# Substitutions in a minibinder against a DUF427 protein

The target is a DUF427 domain-containing protein, and its binding site consists of several loops and the strands beside them.

Target sequence: MPVAKWNGTVLAKSDTYETVEGNIYFPPDSLVREHFKPSATHTTCPWKGEASYYSVEVDGKTNADAAWYYPEPKPAASNIQGHVAFWKGVTVER

Starting minibinder, 89 residues: GGFPMYVNPDLSEESVEEIGLKVQQLFDKNPDENELIFEHKGKTYLAIRTKKYDEESEYEEDNYYYIIEVYLLKDSGEWLLILKWFLLP

In silico complex, binder last:
């Protein structure tokens, strides 16, 4: 069961997930929402579409743009709509 | 998190999606390769994947991303950059 952690705190945990480009994408309902803050950062992938970001906050520390998701993915990435992936020091155990 | 995607203005939206997906599928099938030449609809392309490391980040062990560049081989024999985007780890 995949588990995302940062600074010893669980950010997401789910038996249901997608894997795309080697990244685990967590369902939106598996997030511990109190740790997620909206970000104005966006990036674009030619086949997934526009990614939106969250910053992660734990114990008064912030990891800027440490999570991303596709709210309106292009058709080939429809299976990850709203799912969240992590980087920048967030560990994902499988 | 990254920079805007570059798209050569002569590419259709359909071509951007098709070529982008083809390139990602090729790198998925060839995880140790960072340069791949491929054919798509009668044209020859070169895809280059470059790892970039942020030296000033406090998260050294996973502080990298990839830059993906796709070039079209023109009839002149020159390579023309047609797509560029940023891929998170």
């Amino acid at each position: 069961m995949p588990v995302a952690k940062w600074n010893g705190t669980v950010l997401a945990k789910s038996d249901t997930y997608e894997t795309v480009e080697g990244n685990i994408y967590f369902p939106p309902d598996s997030l511990v929402r109190e740790h997620f803050k909206p970000s104005a950062t966006h990036t674009t992938c030619p086949w997934k579409g526009e990614a939106s970001y969250y910053s992660v906050e734990v114990d008064g520390k912030t990891n800027a743009d440490a999570a991303w998701y596709y709210p309106e993915p292009k058709p080939a990435a429809s299976n990850i709509q709203g799912h969240v992936a992590f980087w920048k020091g967030v560990t994902v155990e499988r | 998190g990254g920079f805007p995607m570059y798209v050569n203005p002569d590419l259709s939206e359909e071509s951007v999606e098709e070529i982008g997906l083809k390139v990602q599928q090729l790198f998925d099938k060839n995880p140790d390769e960072n340069e791949l030449i491929f054919e798509h609809k009668g044209k020859t392309y070169l895809a280059i994947r470059t790892k970039k490391y942020d030296e000033e980040s406090e998260y050294e062990e996973d502080n990298y991303y990839y830059i993906i560049e796709v070039y079209l081989l023109k009839d002149s024999g020159e390579w023309l950059l047609i797509l560029k985007w940023f891929l998170l780890p």

The target's site offers the rings of P46, W47 and W87, the charges of E21 and K74, and loop backbone around K88 and G89. All structures and binding outcomes here are computed predictions, not measurements. Each candidate is built from, and compared with, the best design so far, called the reference. Substitutions always belong to the binder.

## Candidate 1: D62N

Binder loop residue D62 touches target K88 and hydrogen-bonds to the backbone of target G89. Following D62N, how does binding compare with the reference?

Prediction: It is better, and D62N is kept. N62 contacts target W87 and hydrogen-bonds to the backbone of target K88 and V90, while binder E61 gains a backbone bond with target G89. Removing the charge probably helps the loops settle together.

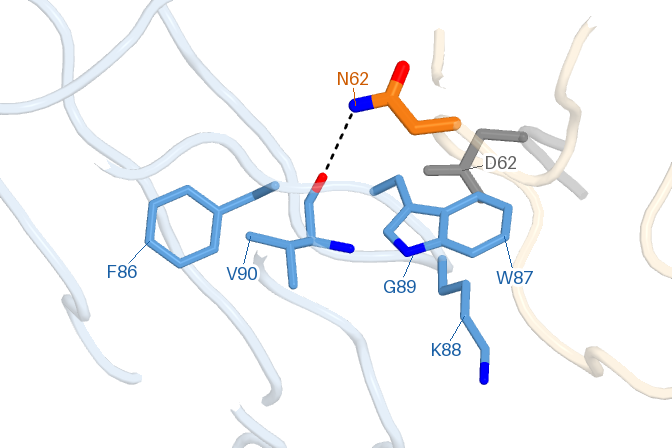
D62N, with the old side chain gray, the new one orange, and target F86, W87, K88, G89 and V90 blue. Dashes in these pictures mark polar contacts in a single prediction; the description keeps to bonds found in a majority of the models.

## Candidate 2: Y59N

In the same binder loop, Y59 rests against target W6, N63, K88 and G89. Does Y59N compromise recognition?

Prediction: No, recognition is about the same, and the reference stays. N59 touches target G89 and hydrogen-bonds to its backbone, perhaps offsetting the lost ring.

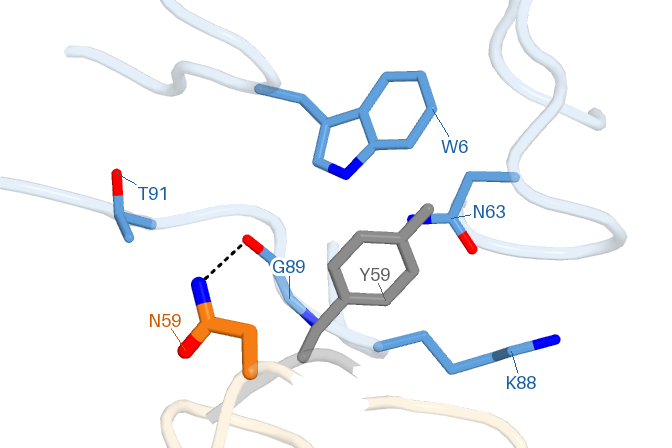
Y59N with target W6, N63, K88 and G89.

## Candidate 3: Y59N and N62D

Binder Y59 and N62 both engage the target loop around K88. Is combining Y59N with N62D likely to hurt the interaction?

Prediction: Yes, it likely hurts. Both new residues merely graze the target, and binder E61 loses its backbone bond. Since Y59N alone is tolerated, the returning aspartate is the likelier cause.

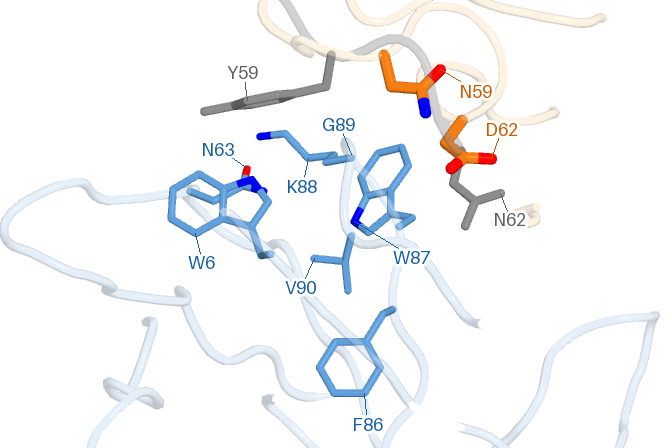
Y59N and N62D with target W6, N63, W87, K88 and G89.

## Candidate 4: E13W

E13, in the binder's first helix, only brushes target K74. In which direction does E13W push binding?

Prediction: Sharply downward. No reliable bound arrangement emerges, so contacts cannot explain the drop. Tryptophan's bulk may be hard to accommodate here.

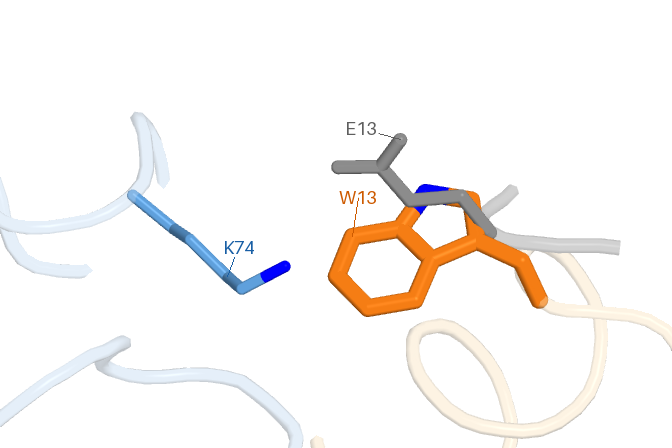
E13W with target K74.

## Candidate 5: E61H

Binder loop residue E61 bonds backbone to backbone with target G89. How does the binder compare after E61H?

Prediction: It binds comparably, so E61 stays. Histidine keeps the bond and adds contact with target G89 and T91, suggesting that the backbone matters more here than the side chain.

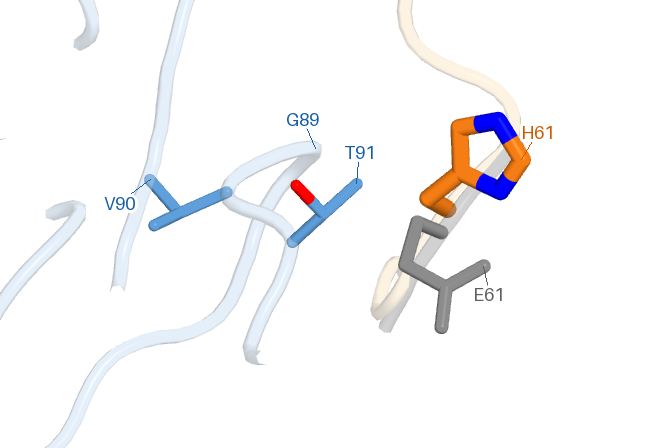
E61H with target G89, V90 and T91.

## Candidate 6: E13P

Binder E13 still has only a glancing contact with target K74. Does E13P compromise recognition?

Prediction: No, it is essentially unaffected, and the reference stands. Proline makes no lasting target contact, but there is apparently little to lose in this reference.

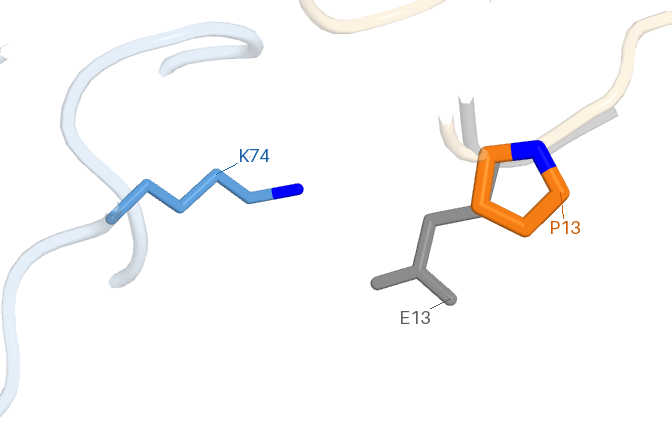
E13P with target K74.

## Candidate 7: V16M and F86M

V16, in the binder's first helix, meets target P46, while F86, in its fifth strand, meets target T43. Are V16M and F86M likely to hurt?

Prediction: No, they should help, and both are kept. M16 stays against target P46, and M86 now contacts target W87. Flexible methionines may fit these rings better, though neither substitution can be credited alone.

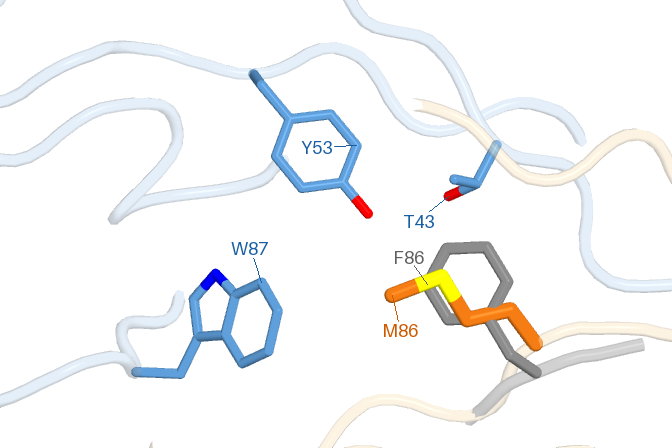
F86M with target T43, Y53 and W87.

## Candidate 8: L87K

Binder L87, also in the fifth strand, scarcely reaches target E21. Which way does L87K push binding?

Prediction: Strongly upward, giving a new reference. K87 lies against target E21. A positive side chain plausibly suits this acidic neighbor better than leucine does, although no salt bridge is modelled.

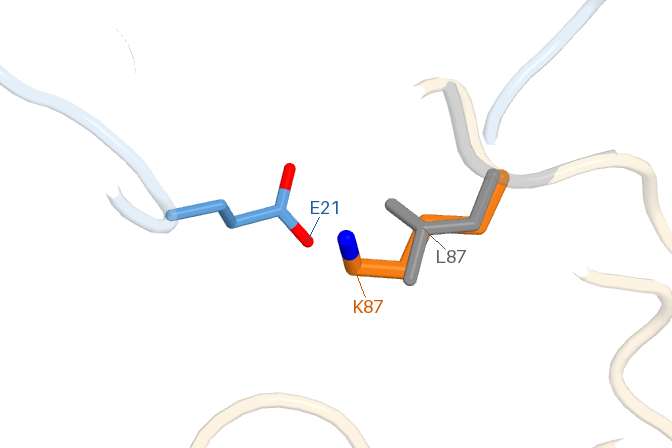
L87K with target E21.

## Candidate 9: M16I and E17A

On the binder helix, M16 touches target P46, and E17 forms a salt bridge with target K74. Following M16I and E17A, how does binding compare?

Prediction: It is worse than the reference. I16 still meets target P46, but A17 loses the bridge and only skims target P46 and W47. Alanine may be too small to compensate, though isoleucine could share the blame.

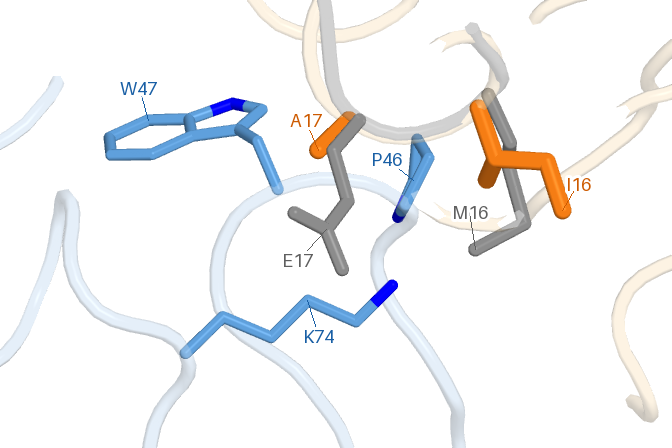
M16I and E17A with target P46, W47 and K74.

## Candidate 10: M16D and P89L

Binder M16 sits against target P46, and the binder's terminal P89 against target W87. Do M16D and P89L compromise recognition?

Prediction: Yes, severely. D16 hardly touches the target, and L89 trades the ring contact for a backbone hydrogen bond to target N23. Binder E17 also loses its salt bridge, and binder L83 its contact with target P46. A charge beside that nonpolar proline is a plausible cause, but it is not tested alone.

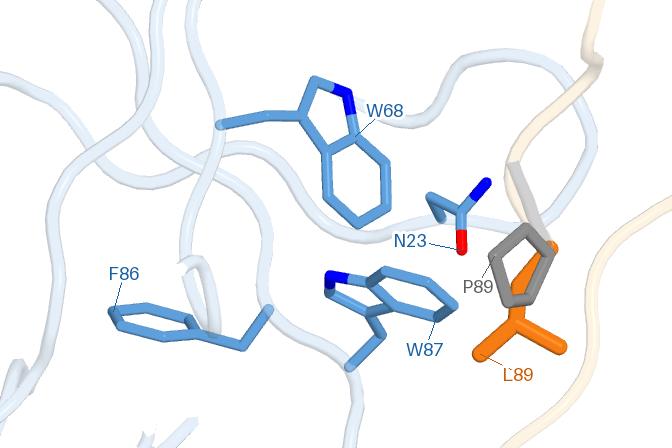
P89L with target N23, W68, F86 and W87.

## Candidate 11: E13Q and M86E

In the current reference, binder E13 forms a salt bridge with target K74, and binder M86 touches target W87. Would E13Q with M86E hurt the interaction?

Prediction: Yes, it likely would. Q13 only grazes target K74, and E86 leaves target W87 for faint contact with T43. Losing either the charge pair or the nonpolar contact could be responsible.

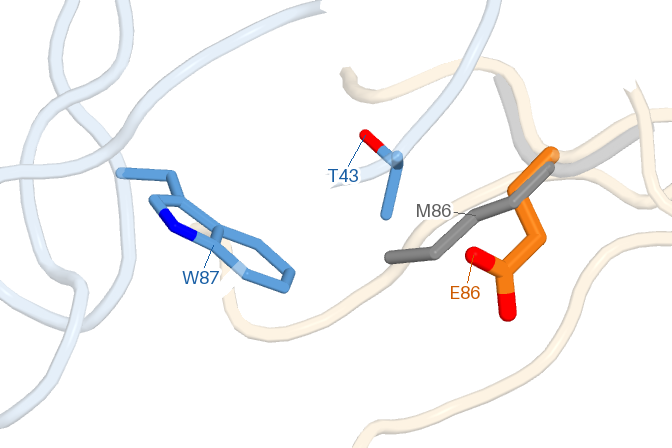
M86E with target T43 and W87.

## Candidate 12: E13W

With binder E13 now paired to target K74, where does E13W push binding?

Prediction: Downward. W13 makes little contact with that lysine, and its neutral ring presumably fails to replace the salt bridge.

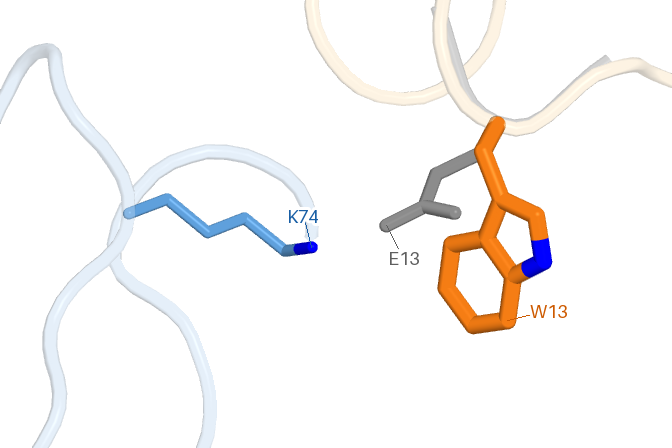
E13W beside target K74.

## Candidate 13: P4Y and W85F

Binder loop residue P4 lies against target T44 and P46, and W85, in the binder's fifth strand, meets the same proline. How does the binder fare with P4Y and W85F?

Prediction: It binds far worse than the reference. The complex is too uncertain for new contacts to be read. Crowding by tyrosine or reduced coverage by phenylalanine might disturb the fit around target P46.

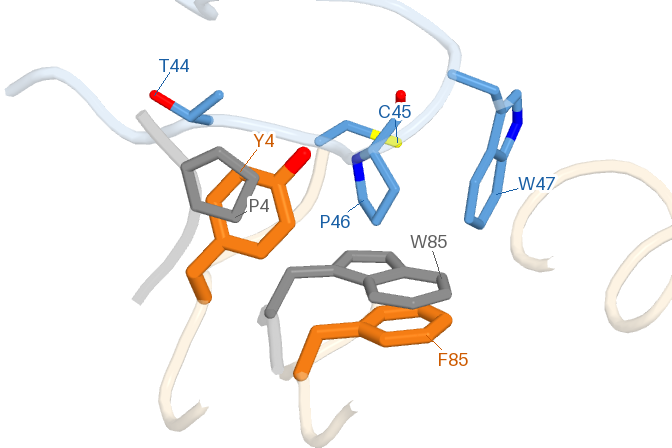
P4Y and W85F with target T44, C45, P46 and W47.

## Candidate 14: G2P

The backbone of binder loop residue G2 hydrogen-bonds to target E50. Does G2P compromise recognition?

Prediction: No, recognition is much the same, and G2 stays. Proline has no persistent target contact, so this bond appears dispensable.

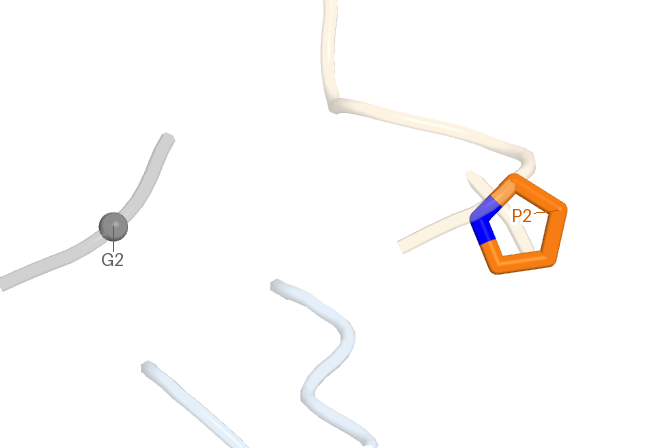
G2P, with the old binder laid onto the new pose and no target residue close enough to draw.

## Candidate 15: E13G and E17L

Binder E13 and E17 both form salt bridges with target K74. Are E13G and E17L likely to hurt?

Prediction: Yes, they probably do. G13 loses steady contact, L17 touches the lysine without a bridge, and binder K87 loses contact with target E21. Removing both charges may be costly, and glycine may also loosen the helix.

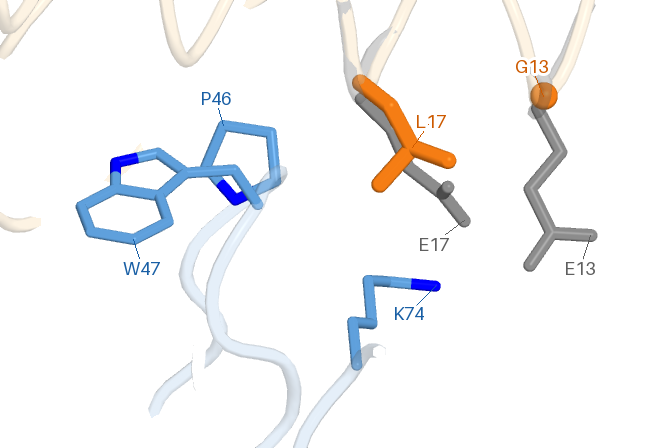
E13G and E17L with target P46, W47 and K74.

## Candidate 16: F3N, E17V, Q24S and N62L

In the binder's loops, F3 brushes target T44, and N62 engages target W87 and K88. On its helix, E17 pairs with target K74, and Q24 touches target E21 and W47. In which direction do F3N, E17V, Q24S and N62L push binding?

Prediction: Upward, and all four are kept. V17 gives up the salt bridge but contacts target W47 and K74. S24 hydrogen-bonds to target E21 while still touching W47. L62 preserves the contact with target W87 and the backbone bond with K88, and N3 remains peripheral. Nonpolar groups beside the tryptophans and the serine's bond may all help, but their effects are not separated.

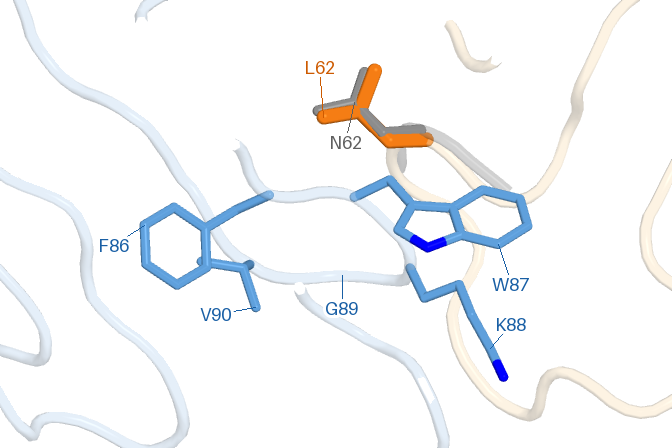
N62L with target F86, W87, K88, G89 and V90.

## Candidate 17: N3F

Binder N3 only skims target T44. Following N3F, how does binding compare with the reference?

Prediction: It is comparable, so N3 stays. Phenylalanine's contact is equally faint, and binder Y59 loses contact with target N63. This reversal suggests that F3N contributes little to the preceding gain.

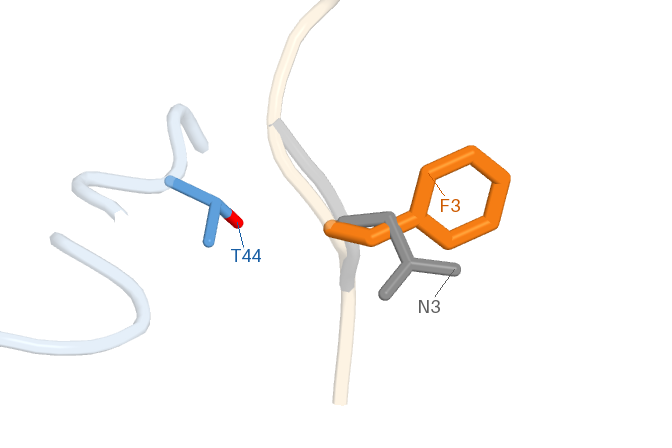
N3F with target T44.

## What this target wants from a binder

Candidate 16 is the best design overall, with a confidently modelled interface and far better predicted binding than the start. It carries F3N, V16M, E17V, Q24S, D62L, F86M and L87K.

Final sequence: GGNPMYVNPDLSEESMVEIGLKVSQLFDKNPDENELIFEHKGKTYLAIRTKKYDEESEYEELNYYYIIEVYLLKDSGEWLLILKWMKLP

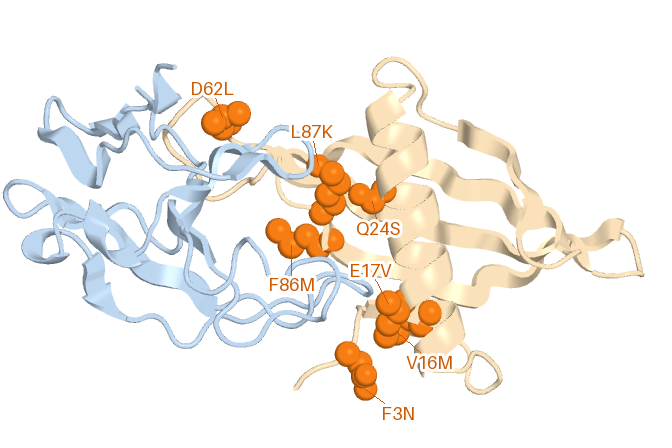
The final complex, with the target pale blue, the binder pale orange, and side chains that differ from the start as orange spheres.

The predictions favor nonpolar cover for two target patches. Binder P4, M16, V17, L21, L83 and W85 surround target P46 and W47, while binder L62, Y65, M86, L88 and P89 gather at target W87. Many of these roles rest on contacts or combined substitutions only.

Near target E21, the predictions favor lysine at binder position 87, the clearest single gain, and accommodate a small hydrogen-bonding residue at 24. Near target K74, the best design keeps one acidic partner, binder E13. Binder positions 61 and 62 supply backbone bonds to target G89 and K88, with an uncharged side chain preferred at 62.

Binder positions 2, 3, 59 and 61 tolerate the single substitutions tried. The predictions disfavor tryptophan at 13 and aspartate at 62. Less certainly, they also argue against acidic residues at 16 or 86, alanine at 17, removing both bridges to target K74, and changing binder P4 and W85 together.